Designing a nanobody against an archaeal ABC transporter ATP-binding protein

An arginine, set among mostly hydrophobic side chains, is the most distinctive residue of this site on the ATP-binding protein of an archaeal ABC transporter. The binder is a nanobody of 118 residues. All structures and outcomes here are computer predictions, untested in the laboratory.

Target sequence: MAALIDVRDIVFSYGSSTILNNVSMEAPDGQFVAVIGPSGCGKSTLLRIIAGLIKPNSGVVLYSGKEVTAPIRDMSFVFQDFALLPWLTNRENVELGLYNFDLTDDEKEAKANEMLGRMGLGGFEESYPNALSGGMKQRVGIARAIISSPRVLLMDEPFSSLDALTAESLRSEVMEMLLNKDISVNCIVMITHNVEEAVEMADRIVVLSDKPSVVKGVKEVTLKRPRNTHSRDFVRVMDEVYGMLTRKAGTA

Starting nanobody: QVQLQESGGGLVQAGGSLRLSCAASGYGFSIYNMGWYRQAPGKEREFVAAILYNGPTAYADSVKGRFTISRDNAKNTVYLQMNSLKPEDTAVYYCAASDMDSPNPDYWGQGTQVTVSS

This is the structural model for those sequences.
Amino acid sequence: MAALIDVRDIVFSYGSSTILNNVSMEAPDGQFVAVIGPSGCGKSTLLRIIAGLIKPNSGVVLYSGKEVTAPIRDMSFVFQDFALLPWLTNRENVELGLYNFDLTDDEKEAKANEMLGRMGLGGFEESYPNALSGGMKQRVGIARAIISSPRVLLMDEPFSSLDALTAESLRSEVMEMLLNKDISVNCIVMITHNVEEAVEMADRIVVLSDKPSVVKGVKEVTLKRPRNTHSRDFVRVMDEVYGMLTRKAGTA
Amino acid sequence: QVQLQESGGGLVQAGGSLRLSCAASGYGFSIYNMGWYRQAPGKEREFVAAILYNGPTAYADSVKGRFTISRDNAKNTVYLQMNSLKPEDTAVYYCAASDMDSPNPDYWGQGTQVTVSS
């Protein structure tokens, strides 16, 4: 067993509509894996199957060599549209990540305030999500996801609801936290439709077809970090990934 | 897709207890955040309690310490244990479900009446 997350031969349908058609992939410990594919393909469904939230029609997911049949405490989510509860303050939203910790209310508050400070949201702890920009909301969502010290972070289109400059800033900050070992996360599975994001952030890119989704290819990204998105080598990798997205696999 | 049916409502004296149940049908119960809301006559529907797909709970200040929400994913059921009931708790209680990535309910039950007499 080489991979931390090992997805084997997943088939999944909603009724007669097949979404995933024999999908296999691996996410090694220590790696950032991006899954890209056409809008509306089975990327989000795959992520939920990895998390043990949706049972596939056939196939298995292994986590540290053990079959995933239920949600796993070591995995946390970052959502495209933030999934912040509007009746809770920003601090209370982050505290949701500590739900299974044996901590007093004061201890949870202190940890949540510290995490918000680390995310650049000092002074916003007692505000509500509706007072925040999209970028700030996603920082709250990331804080909630990482405060539990998960080993795996599952990210569903984490930057797609943000304007380009905000998304660039937040991607850079996420990469800094990972590279500096500022957080517990050591394995990431991110779904995205943005090729530049995938090449910028990932060690491995898994390319899915349109529904019913199959794996079209896997690209290992060996560029040293931090990556210069304007370099010749970066552009070459982007061209390779674009080629995989547009090419019909197995066509003779 | 998800259908919700509440049970367990009724008449109870102040200080008493009541346990509400909400049975969900359909697939994917484990990806839903579940909640209880209530609506008293002449008032807007208000949040009571939530339990997220992954276990965290949240409560309105007015019920904190008295009410407990729980879920049983094997039975596709969410519960609301209501203790130390007050006349102010009198309302129709609604079970609600939202997808794990949504803060707002997508699906609602029909409601069950809880009446607390003084």

Numbering is sequential along each chain and follows no antibody scheme. The arginine, target Arg48, lies in a helix and starts out in salt bridges with Asp99 and Asp101 of the binder's CDR3. CDR1 meets target Tyr14, Leu53 and Ile54, while CDR2 reaches across to target Leu85, Leu88, Leu96 and Tyr99. Each variant mutates the binder and is compared with the best design so far.

Variant 1. What does A58V do in CDR2? Prediction: the effect is positive. Binder Ala58 already rests against Leu88 in a target loop, and valine keeps that contact, probably covering more of the leucine with its extra methyl groups. Binder Pro103 also gains a contact with target Leu85. The mutation is carried forward.

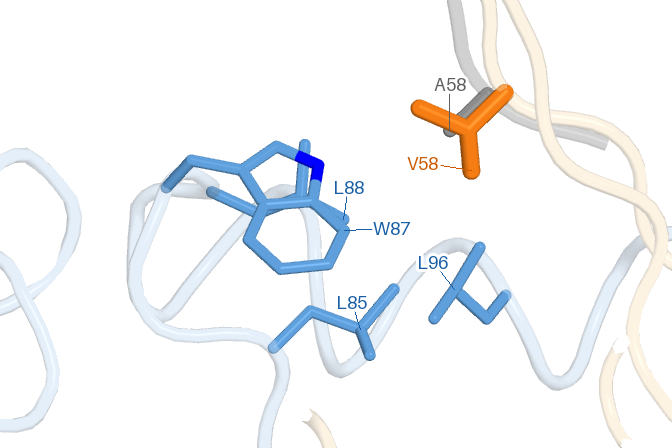
A58V near target Leu85, Trp87, Leu88 and Leu96, with the old side chain gray, the new one orange and target residues blue. Dashes in these pictures mark polar contacts in a single prediction; some don't hold up in repeat predictions, and the text doesn't count them.

Variant 2. How do G55P and P56Y fare together in CDR2? Prediction: they are expected to hurt badly, and both are dropped. Gly55 only grazes target Tyr99, whereas proline lies against it and makes a backbone hydrogen bond. Tyr56 keeps the old proline's contacts with target Leu96 and Tyr99. Binder Leu52 gains contact with target Leu85, but binder Pro103 loses both Leu85 and Pro86. Moving a rigid proline along the loop may distort it, though the two mutations cannot be judged separately.

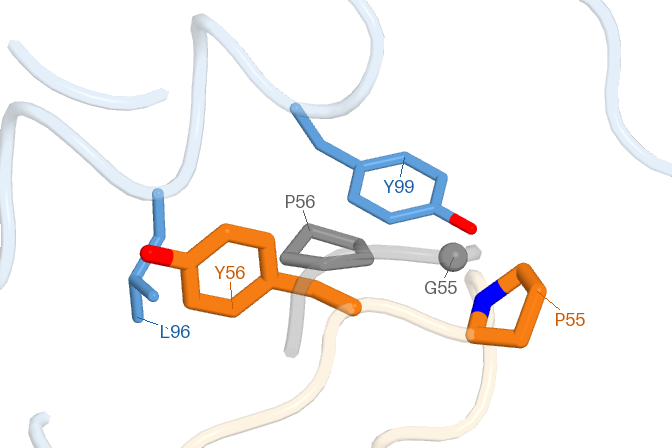
G55P and P56Y beside target Leu96 and Tyr99.

Variant 3. What follows from P103T in CDR3? Prediction: binding should improve. Proline touches target Leu85 and Pro86. Threonine keeps both, extends to Ala83 and Leu84, and hydrogen-bonds to the Leu84 backbone. Unlike proline, it can donate a hydrogen bond, which plausibly suits the exposed backbone of this target loop. This becomes the best design so far.

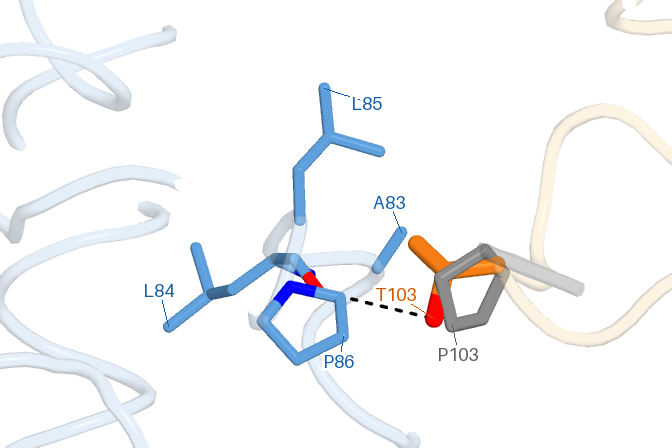
P103T with target Ala83, Leu84, Leu85 and Pro86.

Variant 4. Does D106E, later in CDR3, matter? Prediction: the effect is neutral. Neither acid makes lasting contact with the target, so the extra length probably has nothing to act on. Binder Tyr27 loses contact with target Phe12 at no evident cost. Asp106 stays.

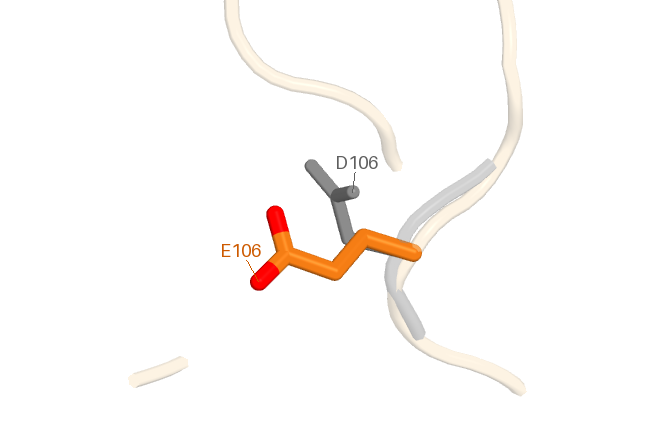
D106E, with no target residue near enough to be drawn.

Variant 5. What happens when D99K reverses a charge in CDR3? Prediction: the effect is negative. Binder Asp99 forms a salt bridge with target Arg48, while lysine finds no stable partner, and binder Tyr27 again loses target Phe12. The likely cause is that a positive side chain both gives up the ion pair and is repelled by the arginine. Asp99 is retained.

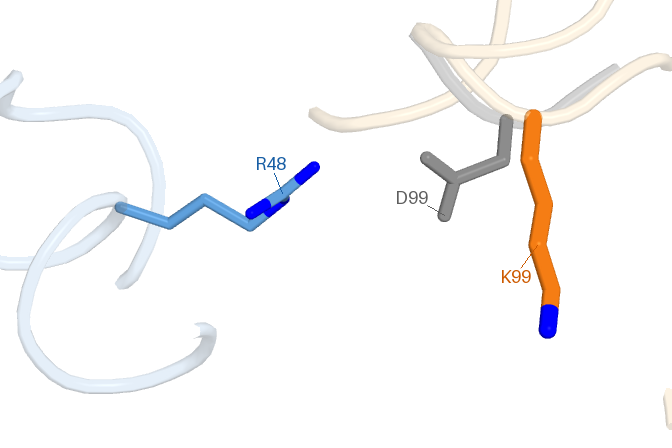
D99K and target Arg48.

Variant 6. How does S102N in CDR3 compare? Prediction: binding is expected to stay about the same. Serine and asparagine both merely brush target Ala83, which suggests that this position contributes little directly. A new contact between binder Tyr27 and target Ile54 brings no clear benefit, and the mutation is not kept.

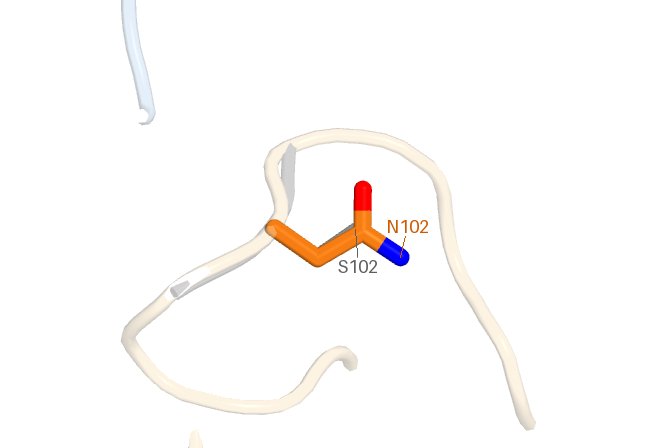
S102N, with no target residue within drawing range.

Variant 7. What comes of pairing L52I in CDR2 with D101Y in CDR3? Prediction: binding is severely impaired, and the nanobody can no longer be placed reliably on the target. Beforehand, Leu52 lightly touches target Leu85 and Leu96. Asp101 pairs with target Arg48 and leans on Phe79, although it also sits near the like charge of target Asp156. Tyrosine removes the charge and may be too bulky, but with no dependable structure the isoleucine cannot be cleared of blame. Neither is adopted.

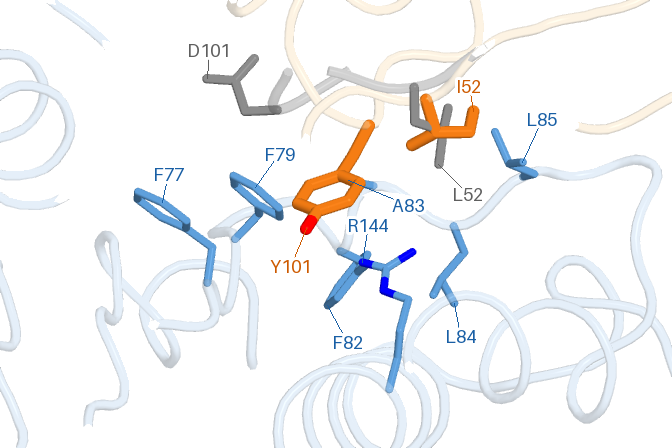
L52I and D101Y laid onto the earlier design's pose, near target Phe77, Phe79, Leu85 and Arg144.

Variant 8. What about N54F in CDR2 with D101S in CDR3? Prediction: the net effect is about nil. Asn54 hardly reaches target Tyr99, while phenylalanine settles against Leu96 and Tyr99 and makes a backbone hydrogen bond to the latter. Ser101 still touches target Phe79 but loses both the Arg48 salt bridge and the unfavorable approach to Asp156. A gain at one position may offset a loss at the other. The best design so far is unchanged.

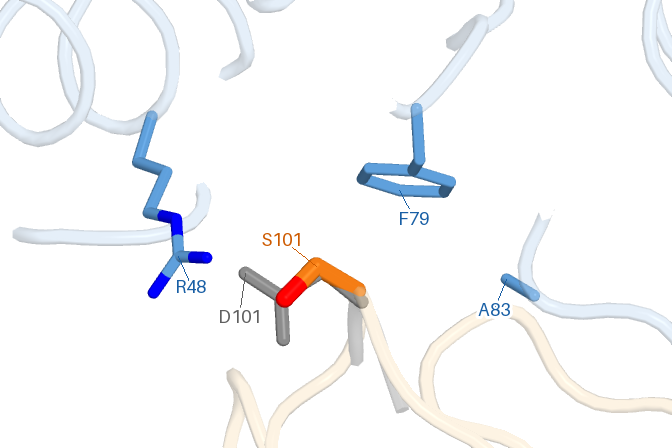
D101S with target Arg48, Phe79 and Ala83.

Variant 9. What does G55V do by itself in CDR2? Prediction: the effect is strongly negative. In the best design so far, Gly55 makes a backbone hydrogen bond to target Tyr99. Valine replaces that bond with side-chain contact, and binder Tyr27 loses target Phe12. The loop may need a backbone shape that glycine adopts easily and valine or proline does not. Glycine stays.

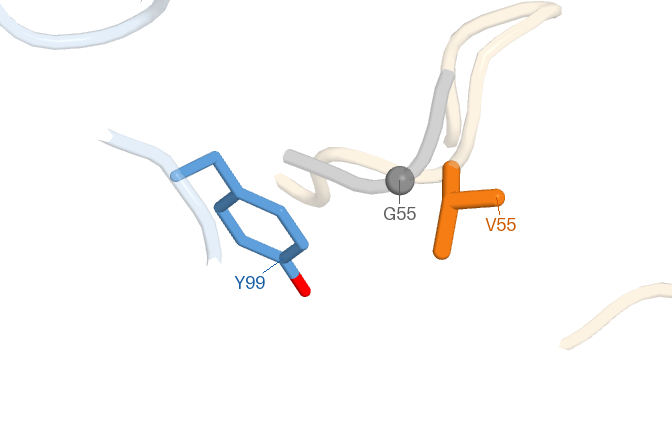
G55V next to target Tyr99.

Variant 10. How does the site respond to M100W in CDR3? Prediction: it is expected to hurt greatly. Methionine nestles among target Arg48, Leu53, Phe77 and Phe79, and tryptophan touches the same residues. The losses fall elsewhere: binder Tyr27, Ile31 and Tyr53 part from target Phe12, Ile54 and Phe79, respectively. The rigid ring probably props the interface open where flexible methionine fits. The variant is set aside.

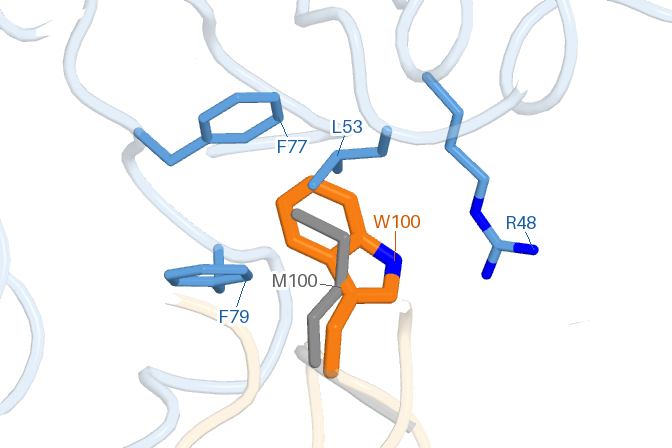
M100W among target Arg48, Leu53, Phe77 and Phe79.

Variant 11. What results from S30L in CDR1 together with N54F? Prediction: the pair is expected to help. Ser30 only skims target Leu53, whereas leucine makes hydrophobic contact with Leu53 and Pro71. Phe54 again engages target Leu96 and Tyr99, with the backbone hydrogen bond that asparagine lacked. Both put nonpolar side chains against largely nonpolar surface, though their shares of the gain are unknown. Both are carried forward.

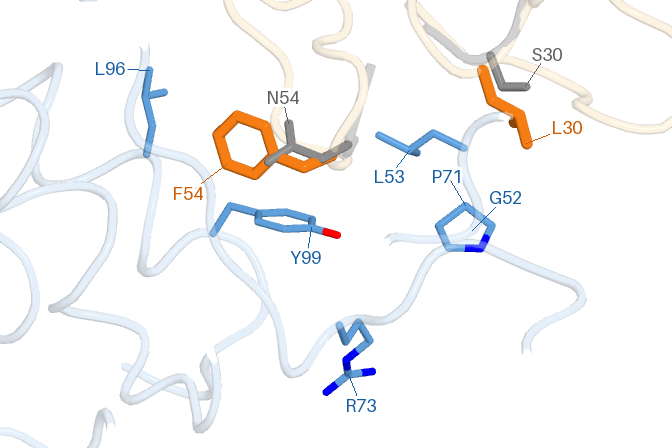
S30L and N54F with target Leu53, Pro71, Leu96 and Tyr99.

Variant 12. What is the effect of L30I and F54L at those same positions? Prediction: they impair binding. Ile30 keeps only a faint touch on target Leu53 and Pro71. Leu54 holds the backbone hydrogen bond to target Tyr99 but lacks the ring's contacts with Leu96 and Tyr99. Binder Ile31, Tyr53 and Pro56 also lose contacts, and binder Asp101 comes close to target Asp156. Shape seems to matter as well as hydrophobicity, although either mutation could be responsible. Leu30 and Phe54 stay.

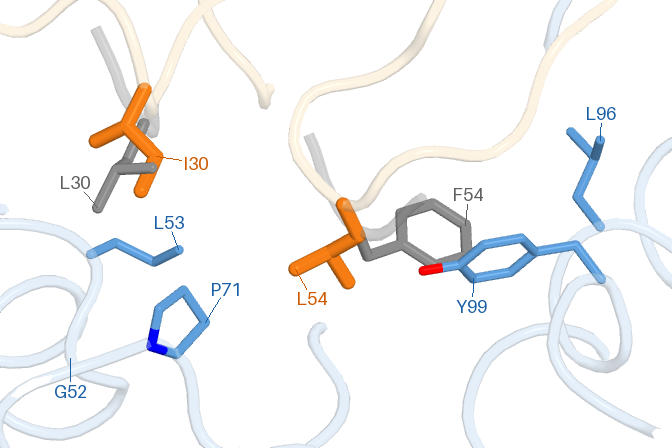
L30I and F54L with target Leu53, Pro71, Leu96 and Tyr99.

Variant 13. How does G55V behave now that Phe54 is its neighbor? Prediction: the effect is again heavily negative. Gly55 has only slight contact with target Tyr99 here, yet with valine no trustworthy binding position emerges. This supports the inference that glycine matters for the shape of CDR2 more than for its own contacts. Valine is discarded.

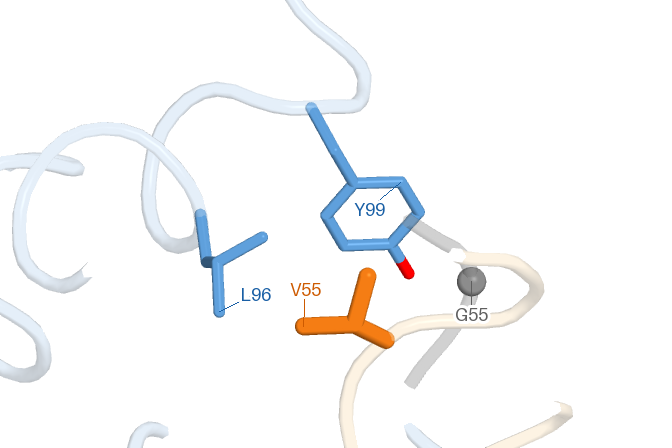
G55V near target Leu96 and Tyr99.

Variant 14. What does I31Q do in CDR1? Prediction: no real change is expected. Isoleucine sits against target Leu53 and Ile54. Glutamine keeps Ile54 and exchanges Leu53 for a hydrogen bond to Arg48, while binder Thr103 picks up target Pro86. The polar gain appears to balance the hydrophobic loss, and Ile31 is retained.

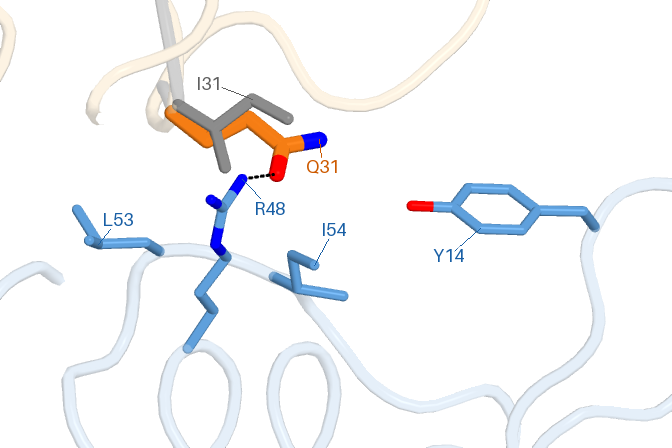
I31Q with target Tyr14, Arg48, Leu53 and Ile54.

Variant 15. How does F54V fare alone in CDR2? Prediction: it is expected to hurt. Valine preserves the backbone hydrogen bond to target Tyr99 but loses the side-chain contacts with Leu96 and Tyr99. Binder Pro56 also leaves target Leu96, and binder Asp101 nears target Asp156. As the only mutation here, it points to the value of the large ring, so Phe54 stays.

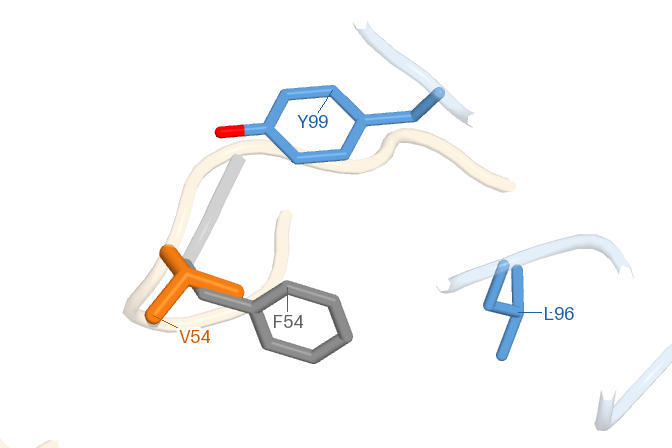
F54V beside target Leu96 and Tyr99.

Variant 16. What do V58L in CDR2 and D101F in CDR3 do together? Prediction: the effect is sharply negative. Val58 fits against target Leu88, but the longer leucine only grazes Leu85 and Leu88. Phe101 touches target Arg48 and Phe79 without the aspartate's salt bridge. Binder Ile31 and Thr103 gain contacts with target Arg48 and Pro86, respectively, while framework Phe47 loses target Trp87. Excess bulk at either position, or the lost charge, could explain the result. Neither mutation is kept.

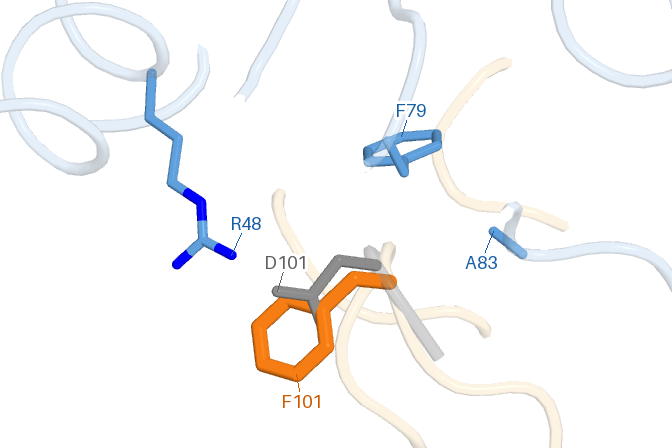
D101F with target Arg48, Phe79 and Ala83.

The best design overall is variant 11, which carries S30L, N54F, A58V and P103T. Its interface is modelled with confidence, and it is predicted to bind far better than the starting nanobody.

Final sequence: QVQLQESGGGLVQAGGSLRLSCAASGYGFLIYNMGWYRQAPGKEREFVAAILYFGPTVYADSVKGRFTISRDNAKNTVYLQMNSLKPEDTAVYYCAASDMDSTNPDYWGQGTQVTVSS

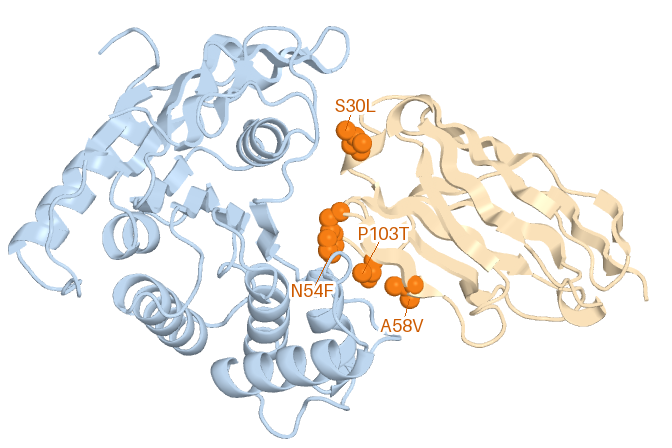
The whole final complex, with the target pale blue, the binder pale orange and side chains that differ from the start as orange spheres.

The predictions favor a binder that meets target Arg48 with acidic side chains and covers the surrounding hydrophobic surface with closely fitting ones. In CDR3, that means Asp99 and Asp101 for the arginine, flexible Met100 against target Leu53, Phe77 and Phe79, and Thr103 bonded to the backbone of target Leu84. In CDR2, they favor aromatic Phe54 against target Leu96 and Tyr99, glycine at 55 and compact Val58 against target Leu88. Binder Leu30 suits target Leu53 and Pro71, though it is never tried alone. Binder Tyr27, Phe47 and Tyr53 add aromatic contacts but are never varied.

Binder positions 31, 102 and 106 tolerate the substitutions tried. The predictions argue against a positive charge at binder position 99, tryptophan at 100, valine at 55 and smaller aliphatic residues at 54. Proline at 55 and aromatic rings at 101 also warrant caution, although they appear only in paired mutations.